Engineer: The target is sterile alpha motif domain containing 13, from Boreoeutheria: AEVKEPCSLPMLSVDMENKENGSVGVKNSMENGRPPDPADWAVMDVVNYFRTVGFEEQASAFQEQEIDGKSLLLMTRNDVLTGLQLKLGPALKIYEYHVKPLQTKHLKNNSS

The starting design is a 94-residue minibinder: SPAYEYALEYDFEEVLRRIDETLERMARAPESEKRMYVVRAGMLLMNAKDNHPERLDDAIAFMERRAAELGIVDEELDEVIDVLKEIAEENRNQ

Here is the predicted structure of the unmutated complex.
Amino acid sequence: AEVKEPCSLPMLSVDMENKENGSVGVKNSMENGRPPDPADWAVMDVVNYFRTVGFEEQASAFQEQEIDGKSLLLMTRNDVLTGLQLKLGPALKIYEYHVKPLQTKHLKNNSS
Amino acid sequence: SPAYEYALEYDFEEVLRRIDETLERMARAPESEKRMYVVRAGMLLMNAKDNHPERLDDAIAFMERRAAELGIVDEELDEVIDVLKEIAEENRNQ
């Protein structure tokens, strides 16, 4: 709760330092801080996340399907594999490396 | 979410049975329906990864063998298999 108020304190400082730490790829690491909470993401936040994590060519599919963070948290495996009009290989990686971990983290937060 | 809870409902033998059925249907399906079966096959390997991670290599090998026996030549199915092999390798390096 106290650390979950990102607009007030430490994240602003870390964000400024992370911009200067090196490469763009470091800013999306879960080890740099708390994992992102996608529940409040707008569609473009979702799109920017996938651009940042290496799926730039696929990220527009989330915009085309108007997938915001709440939708991302509710997508089934089949929704990801078939609902984004992506080649199946990239869709599987998107699900395994990103959608499922985000959903799992959110679910654990609600269960624990 | 109900989708996540399906992962605990299939034992490994049921996953293999569903893979076999999926591939048999794929082999006989018109071209316009083949992708549907490739998607289903990918979902079954993901189910094996989630529920039976120690048996994922067995499920992949089973899919490869049955596809070969059924004469299936499909580039997207091959890609699914390769991706699941990559995921299996990543999980072992945890």

Where do they meet?

Analyst: Binder helices 3 and 5 face a mostly helical site, where target L81, L88 and L92 offer a nonpolar surface and R77, K93, E96 and K100 supply charges. All structures and binding outcomes here are computational estimates, with no measurement behind them. Each mutant is built on and compared with the incumbent, the best design so far.

Engineer: Binder E79, on helix 5, rests against target G89. What does E79→K do?

Analyst: It is predicted to impair binding. No reliable pose emerges, but the reversed charge may be unwelcome near target K87, or lysine may simply be too long.

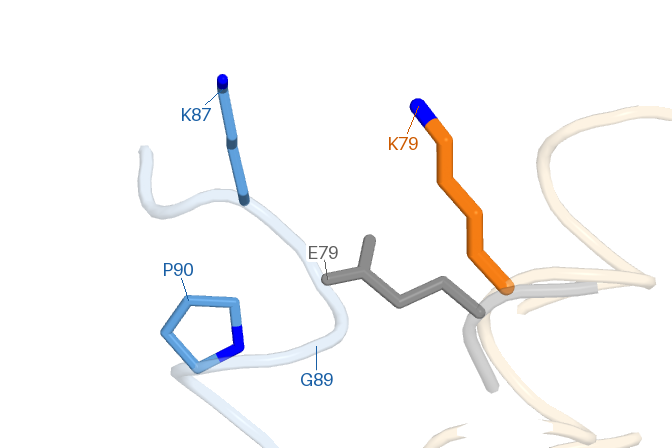
E79→K near target K87, G89 and P90, with the old side chain gray, the new one orange and target residues blue. Only one of the repeated predictions is pictured each time, with dashes for its possible hydrogen bonds; the text counts only contacts that most of the models share.

Engineer: Binder E76, also on helix 5, touches target L88 and hydrogen-bonds to its backbone. What about E76→F?

Analyst: Predicted affinity is lower, and the binder's placement becomes uncertain. A phenylalanine side chain cannot make that hydrogen bond, which probably helps position helix 5.

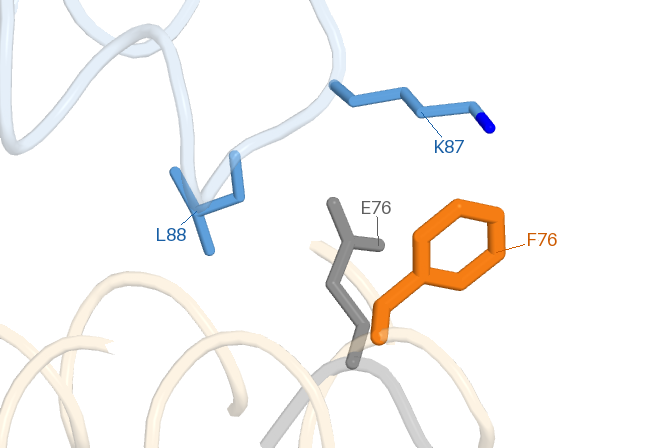
E76→F beside target K87 and L88.

Engineer: And E79→D, shortening the side chain that lies against target G89?

Analyst: That is predicted to be harmless, without enough benefit to keep. Aspartate hydrogen-bonds to the G89 backbone, apparently an even trade for glutamate's packing.

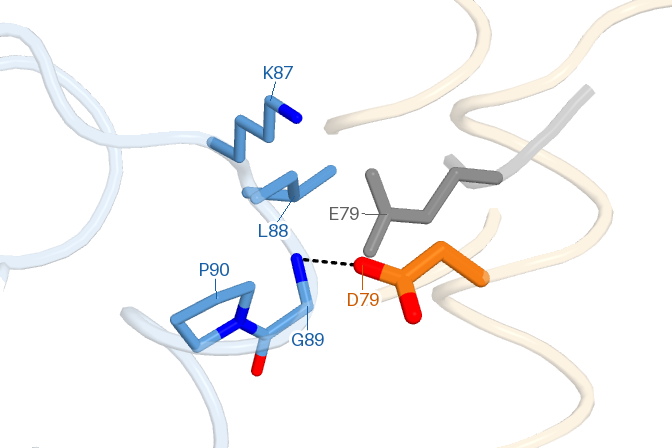
E79→D with target K87, L88, G89 and P90.

Engineer: Y4→R/E79→L changes that same G89 contact, plus a helix 1 tyrosine with no consistent target partner. How does it fare?

Analyst: The pair is predicted to be harmful and yields no dependable pose. Branched leucine may fit poorly beside the target backbone, though either substitution could be responsible.

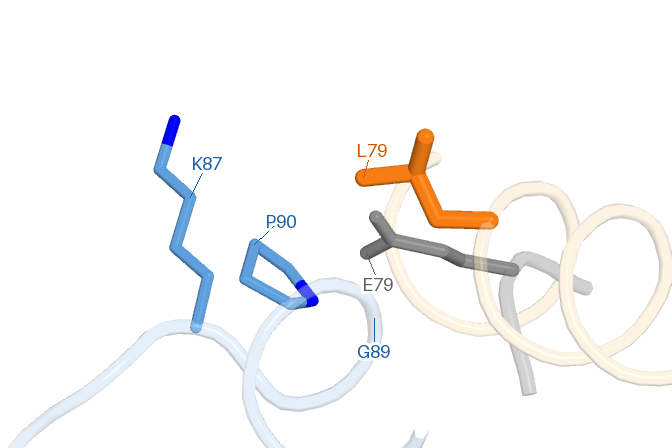
E79→L near target K87, G89 and P90.

Engineer: Binder I87, on helix 5, leans on target E96. What happens with I87→K?

Analyst: Predicted affinity drops, so the start remains the incumbent. Although lysine could in principle pair with E96, no convincing complex emerges. Isoleucine's packing may matter more here than an opposite charge.

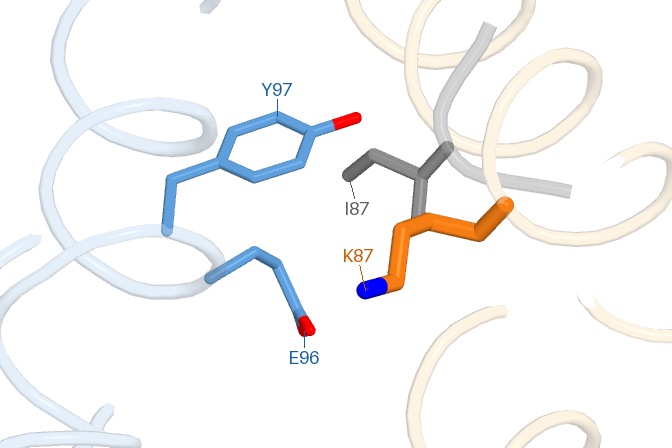
I87→K beside target E96 and Y97.

Engineer: On binder helix 5, L84 only grazes target L92, and N91 has no lasting contact. What about L84→Y/N91→I?

Analyst: It is predicted to improve binding and becomes the incumbent. Y84 packs against target L92 and E96 and hydrogen-bonds to E96, while I91 stays unengaged. The binder shifts, and its D50 loses a salt bridge to target R77. Tyrosine's ring and hydroxyl plausibly suit this boundary between nonpolar and charged surface, but its effect is not isolated.

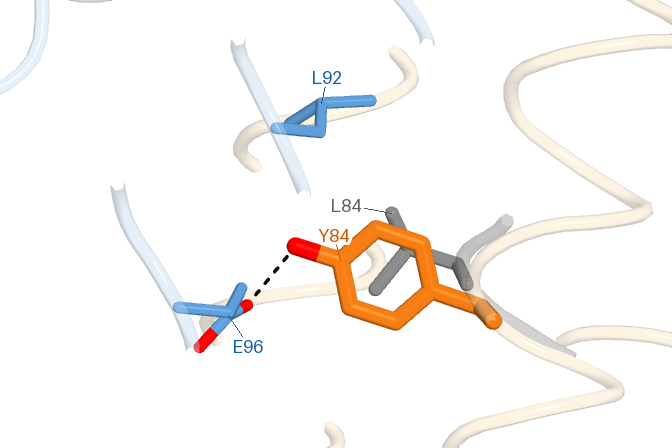
L84→Y with target L92 and E96.

Engineer: Binder D50, on helix 3, still has a salt bridge to target K100. What does D50→N do?

Analyst: Predicted affinity is far lower, with no trustworthy pose. Asparagine is similar in size but neutral, which suggests that negative charge matters near this basic part of the target.

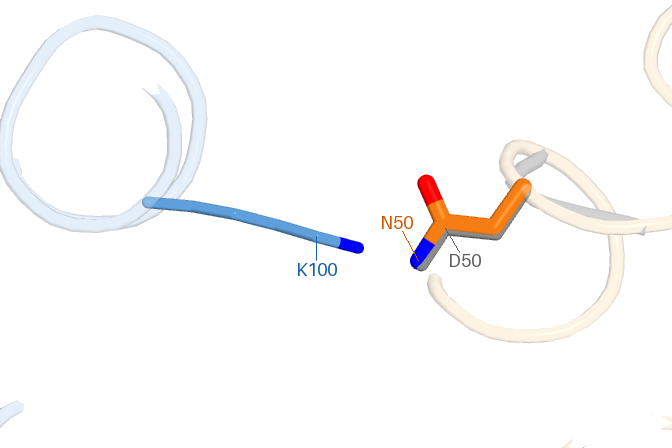
D50→N overlaid on the earlier design's pose, beside target K100.

Engineer: Binder V80 sits against target L88 and L92. How does V80→A compare?

Analyst: It is predicted to improve binding greatly and is carried forward. A80 touches only L88, and the binder repositions: its M43 gains contact with target N78, while its V38 and V39 lose their packing against L88. A smaller side chain may let helix 5 settle more comfortably.

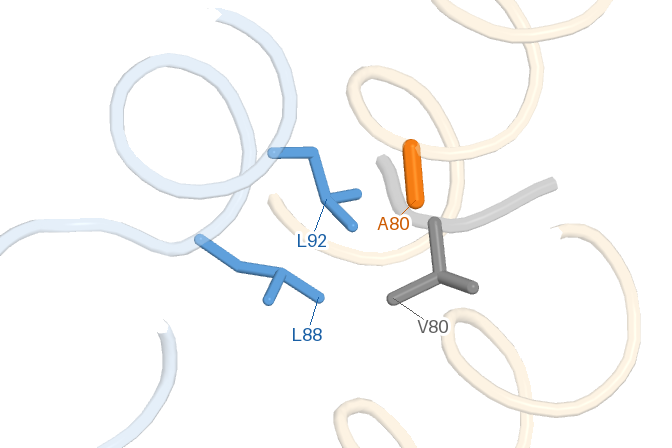
V80→A beside target L88 and L92.

Engineer: On binder helix 3, M46 contacts target R77, Y95 and E96, while K49 forms a salt bridge with E96 close to target K100. What about M46→N/K49→W?

Analyst: Together they are predicted to be very harmful, and the pose is unresolved. Losing the salt bridge, adding a bulky ring or placing asparagine poorly could each contribute.

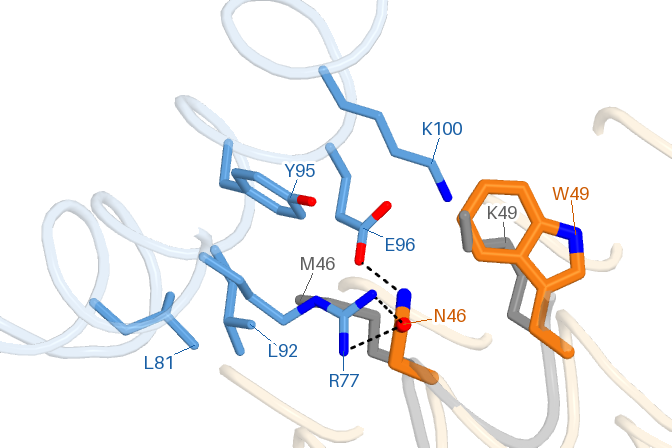
M46→N/K49→W among target R77, L81, L92, Y95, E96 and K100.

Engineer: Binder Y6 touches target R77 from helix 1, and binder I91 has no regular partner. What comes of Y6→W/I91→F?

Analyst: Predicted affinity is about the same, so the incumbent stays. In a shifted pose, W6 keeps the R77 contact, F91 reaches target S8 and P10, and binder V83 gains target L92. Extra contacts do not necessarily bring a benefit.

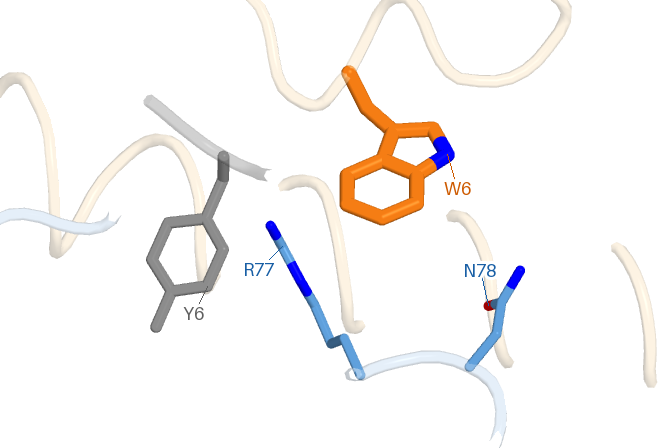
Y6→W near target R77 and N78, with the old binder overlaid on the new pose.

Engineer: Binder E79 now just brushes target G89 and P90. What does E79→A do?

Analyst: It is predicted to be helpful and joins the incumbent. The pose adjusts, with alanine scarcely touching G89. The gain may come from removing a long side chain that contributes little.

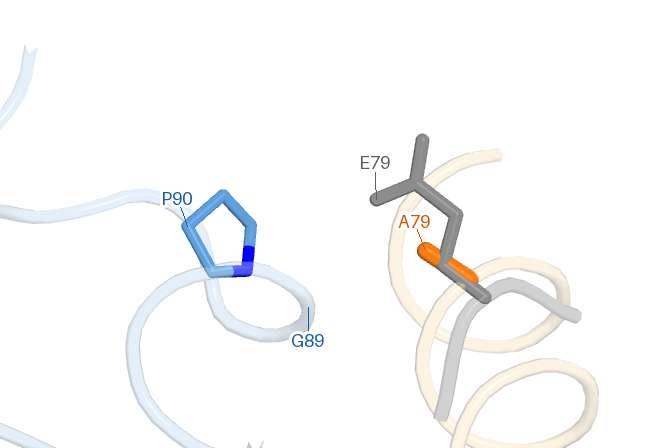
E79→A beside target G89 and P90.

Engineer: Binder D50 now lies near the like-charged target E96, and binder E86, on helix 5, only skims target K93 and Y97. How about D50→L/E86→D?

Analyst: Predicted affinity is much lower, and the binder cannot be placed reliably. Losing the charge at 50 is a plausible cause, as with asparagine, although shortening residue 86 could also contribute.

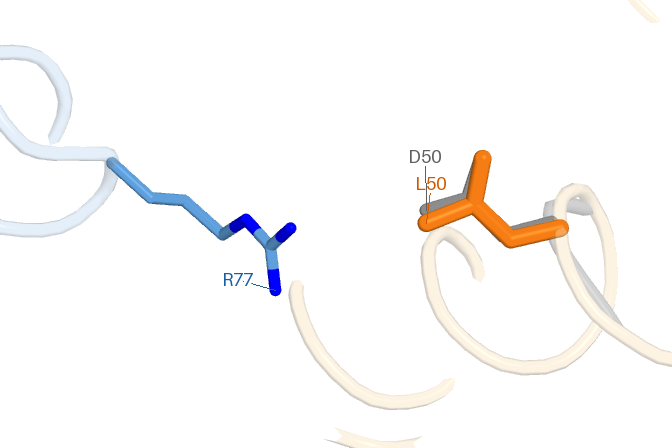
D50→L overlaid on the earlier design's pose, near target R77.

Engineer: And A79→L, where the binder's alanine lightly touches target G89?

Analyst: It is predicted to impair binding severely. The binder moves, yet leucine still only grazes G89, so the contacts alone do not explain the loss. Taken together, the substitutions at 79 suggest that small side chains fit best, with acidic ones tolerated.

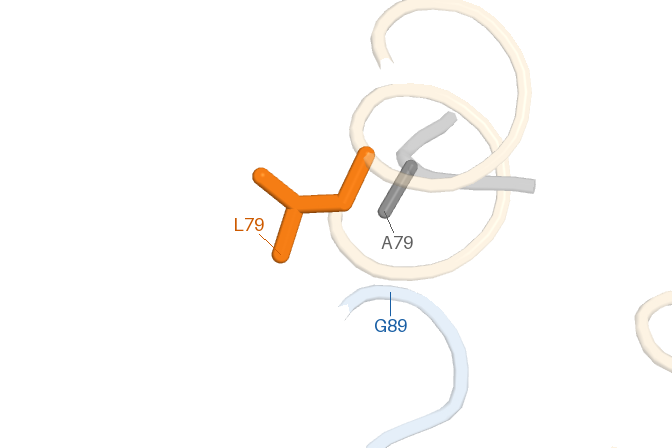
A79→L beside target G89.

Engineer: Binder M43, on helix 3, lies against target N78 and L81. What happens with M43→L?

Analyst: It is predicted to be harmless but is not kept. Leucine retains only L81, and in the shifted pose binder D50 is no longer close to target E96. Either nonpolar side chain seems able to cover L81.

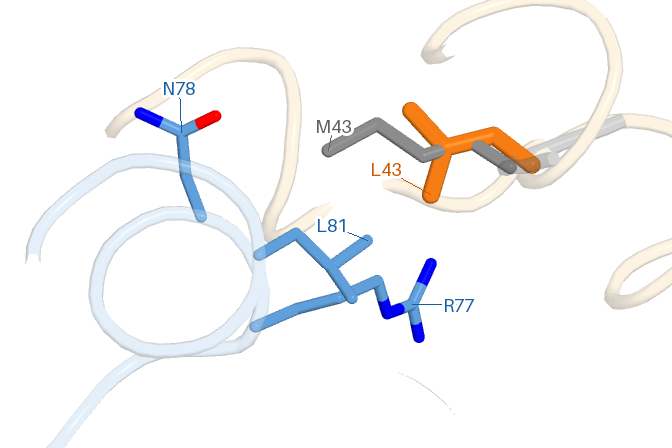
M43→L with target R77, N78 and L81.

Engineer: Binder Y4 now rests on target T76. What does Y4→S do?

Analyst: Predicted affinity hardly changes, and the incumbent stands. Serine has no consistent target partner, and binder D50 again loses its proximity to target E96. The ring at 4 appears dispensable.

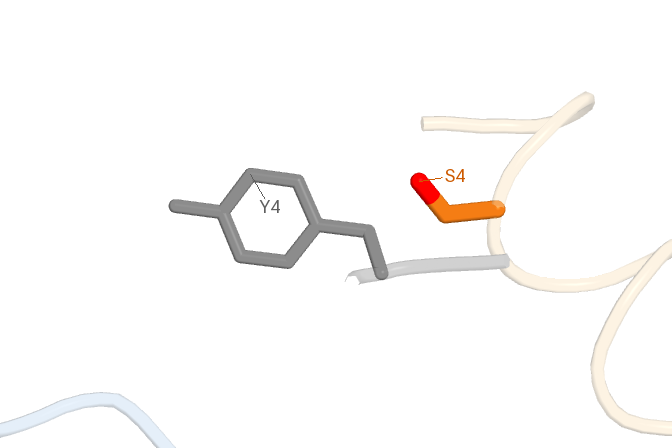
Y4→S with the old binder overlaid on the new pose and no target residue near enough to draw.

Engineer: Binder K49 forms a salt bridge with target E96. How does K49→Y fare?

Analyst: It is predicted to leave binding about the same, so lysine stays. Tyrosine lies against E96 as the binder shifts. Binder M46 trades target E96 for L81, and binder D50 regains its salt bridge to target K100, which may offset the one lost.

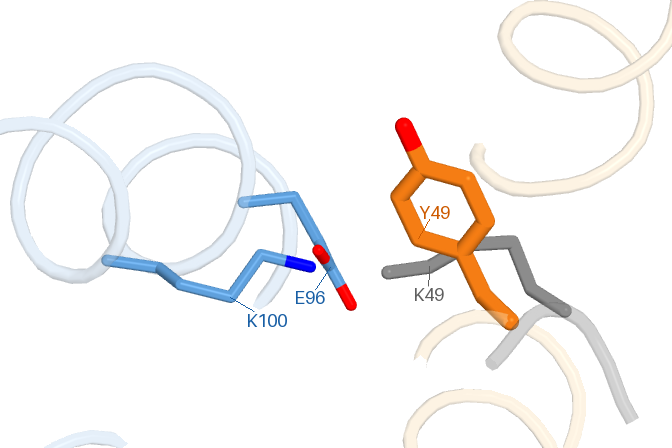
K49→Y beside target E96 and K100.

Engineer: On helix 3, binder V38 hardly reaches target L88, while binder M46 contacts target R77, Y95 and E96. What about V38→A/M46→S?

Analyst: Predicted affinity is higher, and this mutant becomes the incumbent. S46 hydrogen-bonds to R77 and E96 and rests against R77. A38 still only brushes L88, but the pose shifts and binder V39 regains that contact. A small hydroxyl side chain may suit the gap between two opposite charges, though neither substitution is isolated.

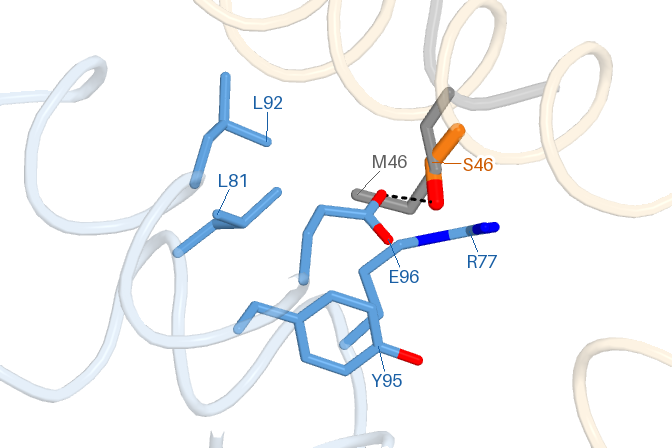
M46→S among target R77, L81, L92, Y95 and E96.

Engineer: On helix 5, binder V83 covers target G89, L92 and K93, and binder Y84 lies against L92 and E96, hydrogen-bonding to the latter. What does V83→Q/Y84→H do?

Analyst: It is predicted to be very harmful, leaving no credible pose. More polar side chains probably cover L92 poorly, and histidine may not reach E96 as tyrosine does. The two effects cannot be separated.

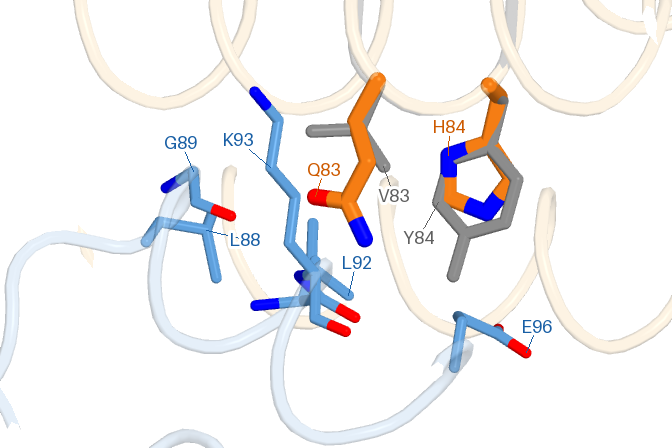
V83→Q/Y84→H overlaid on the earlier design's pose, among target L88, G89, L92, K93 and E96.

Engineer: Which design is best overall?

Analyst: The one carrying V38→A/M46→S/E79→A/V80→A/L84→Y/N91→I, with a confidently modelled interface and far higher predicted affinity than the start. Its sequence is: SPAYEYALEYDFEEVLRRIDETLERMARAPESEKRMYAVRAGMLLSNAKDNHPERLDDAIAFMERRAAELGIVDEELDAAIDVYKEIAEEIRNQ

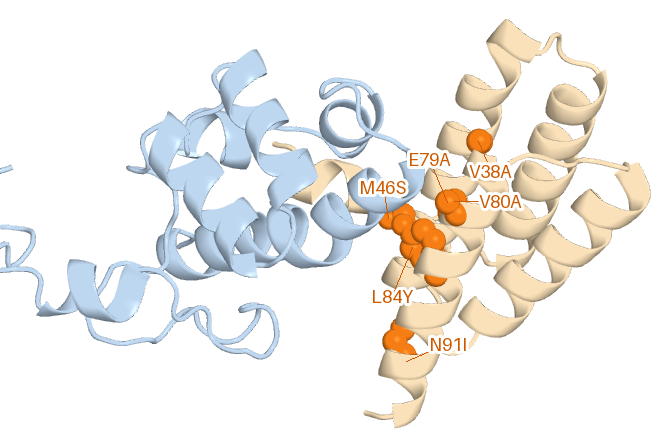
The final complex, with the target pale blue, the binder pale orange and side chains that differ from the start as orange spheres.

Engineer: So what does this target want from a binder?

Analyst: The predictions favor alanine at binder 79 and 80, facing target L88 and G89, and nonpolar side chains at binder 39, 43 and 83 to cover target L81, L88 and L92. Binder R35 and E76 supply hydrogen bonds to the target backbone. Around target R77 and E96, the favored design has a small hydroxyl at 46, tyrosine at 84 and isoleucine at 87. Position 49 accepts lysine or tyrosine, while 50 is best left acidic, although its final contacts do not show why.

The predictions argue against lysine at 79 or 87, leucine at 79, phenylalanine at 76 and a neutral residue at 50. They also disfavor M46→N/K49→W and V83→Q/Y84→H, each judged only as a pair.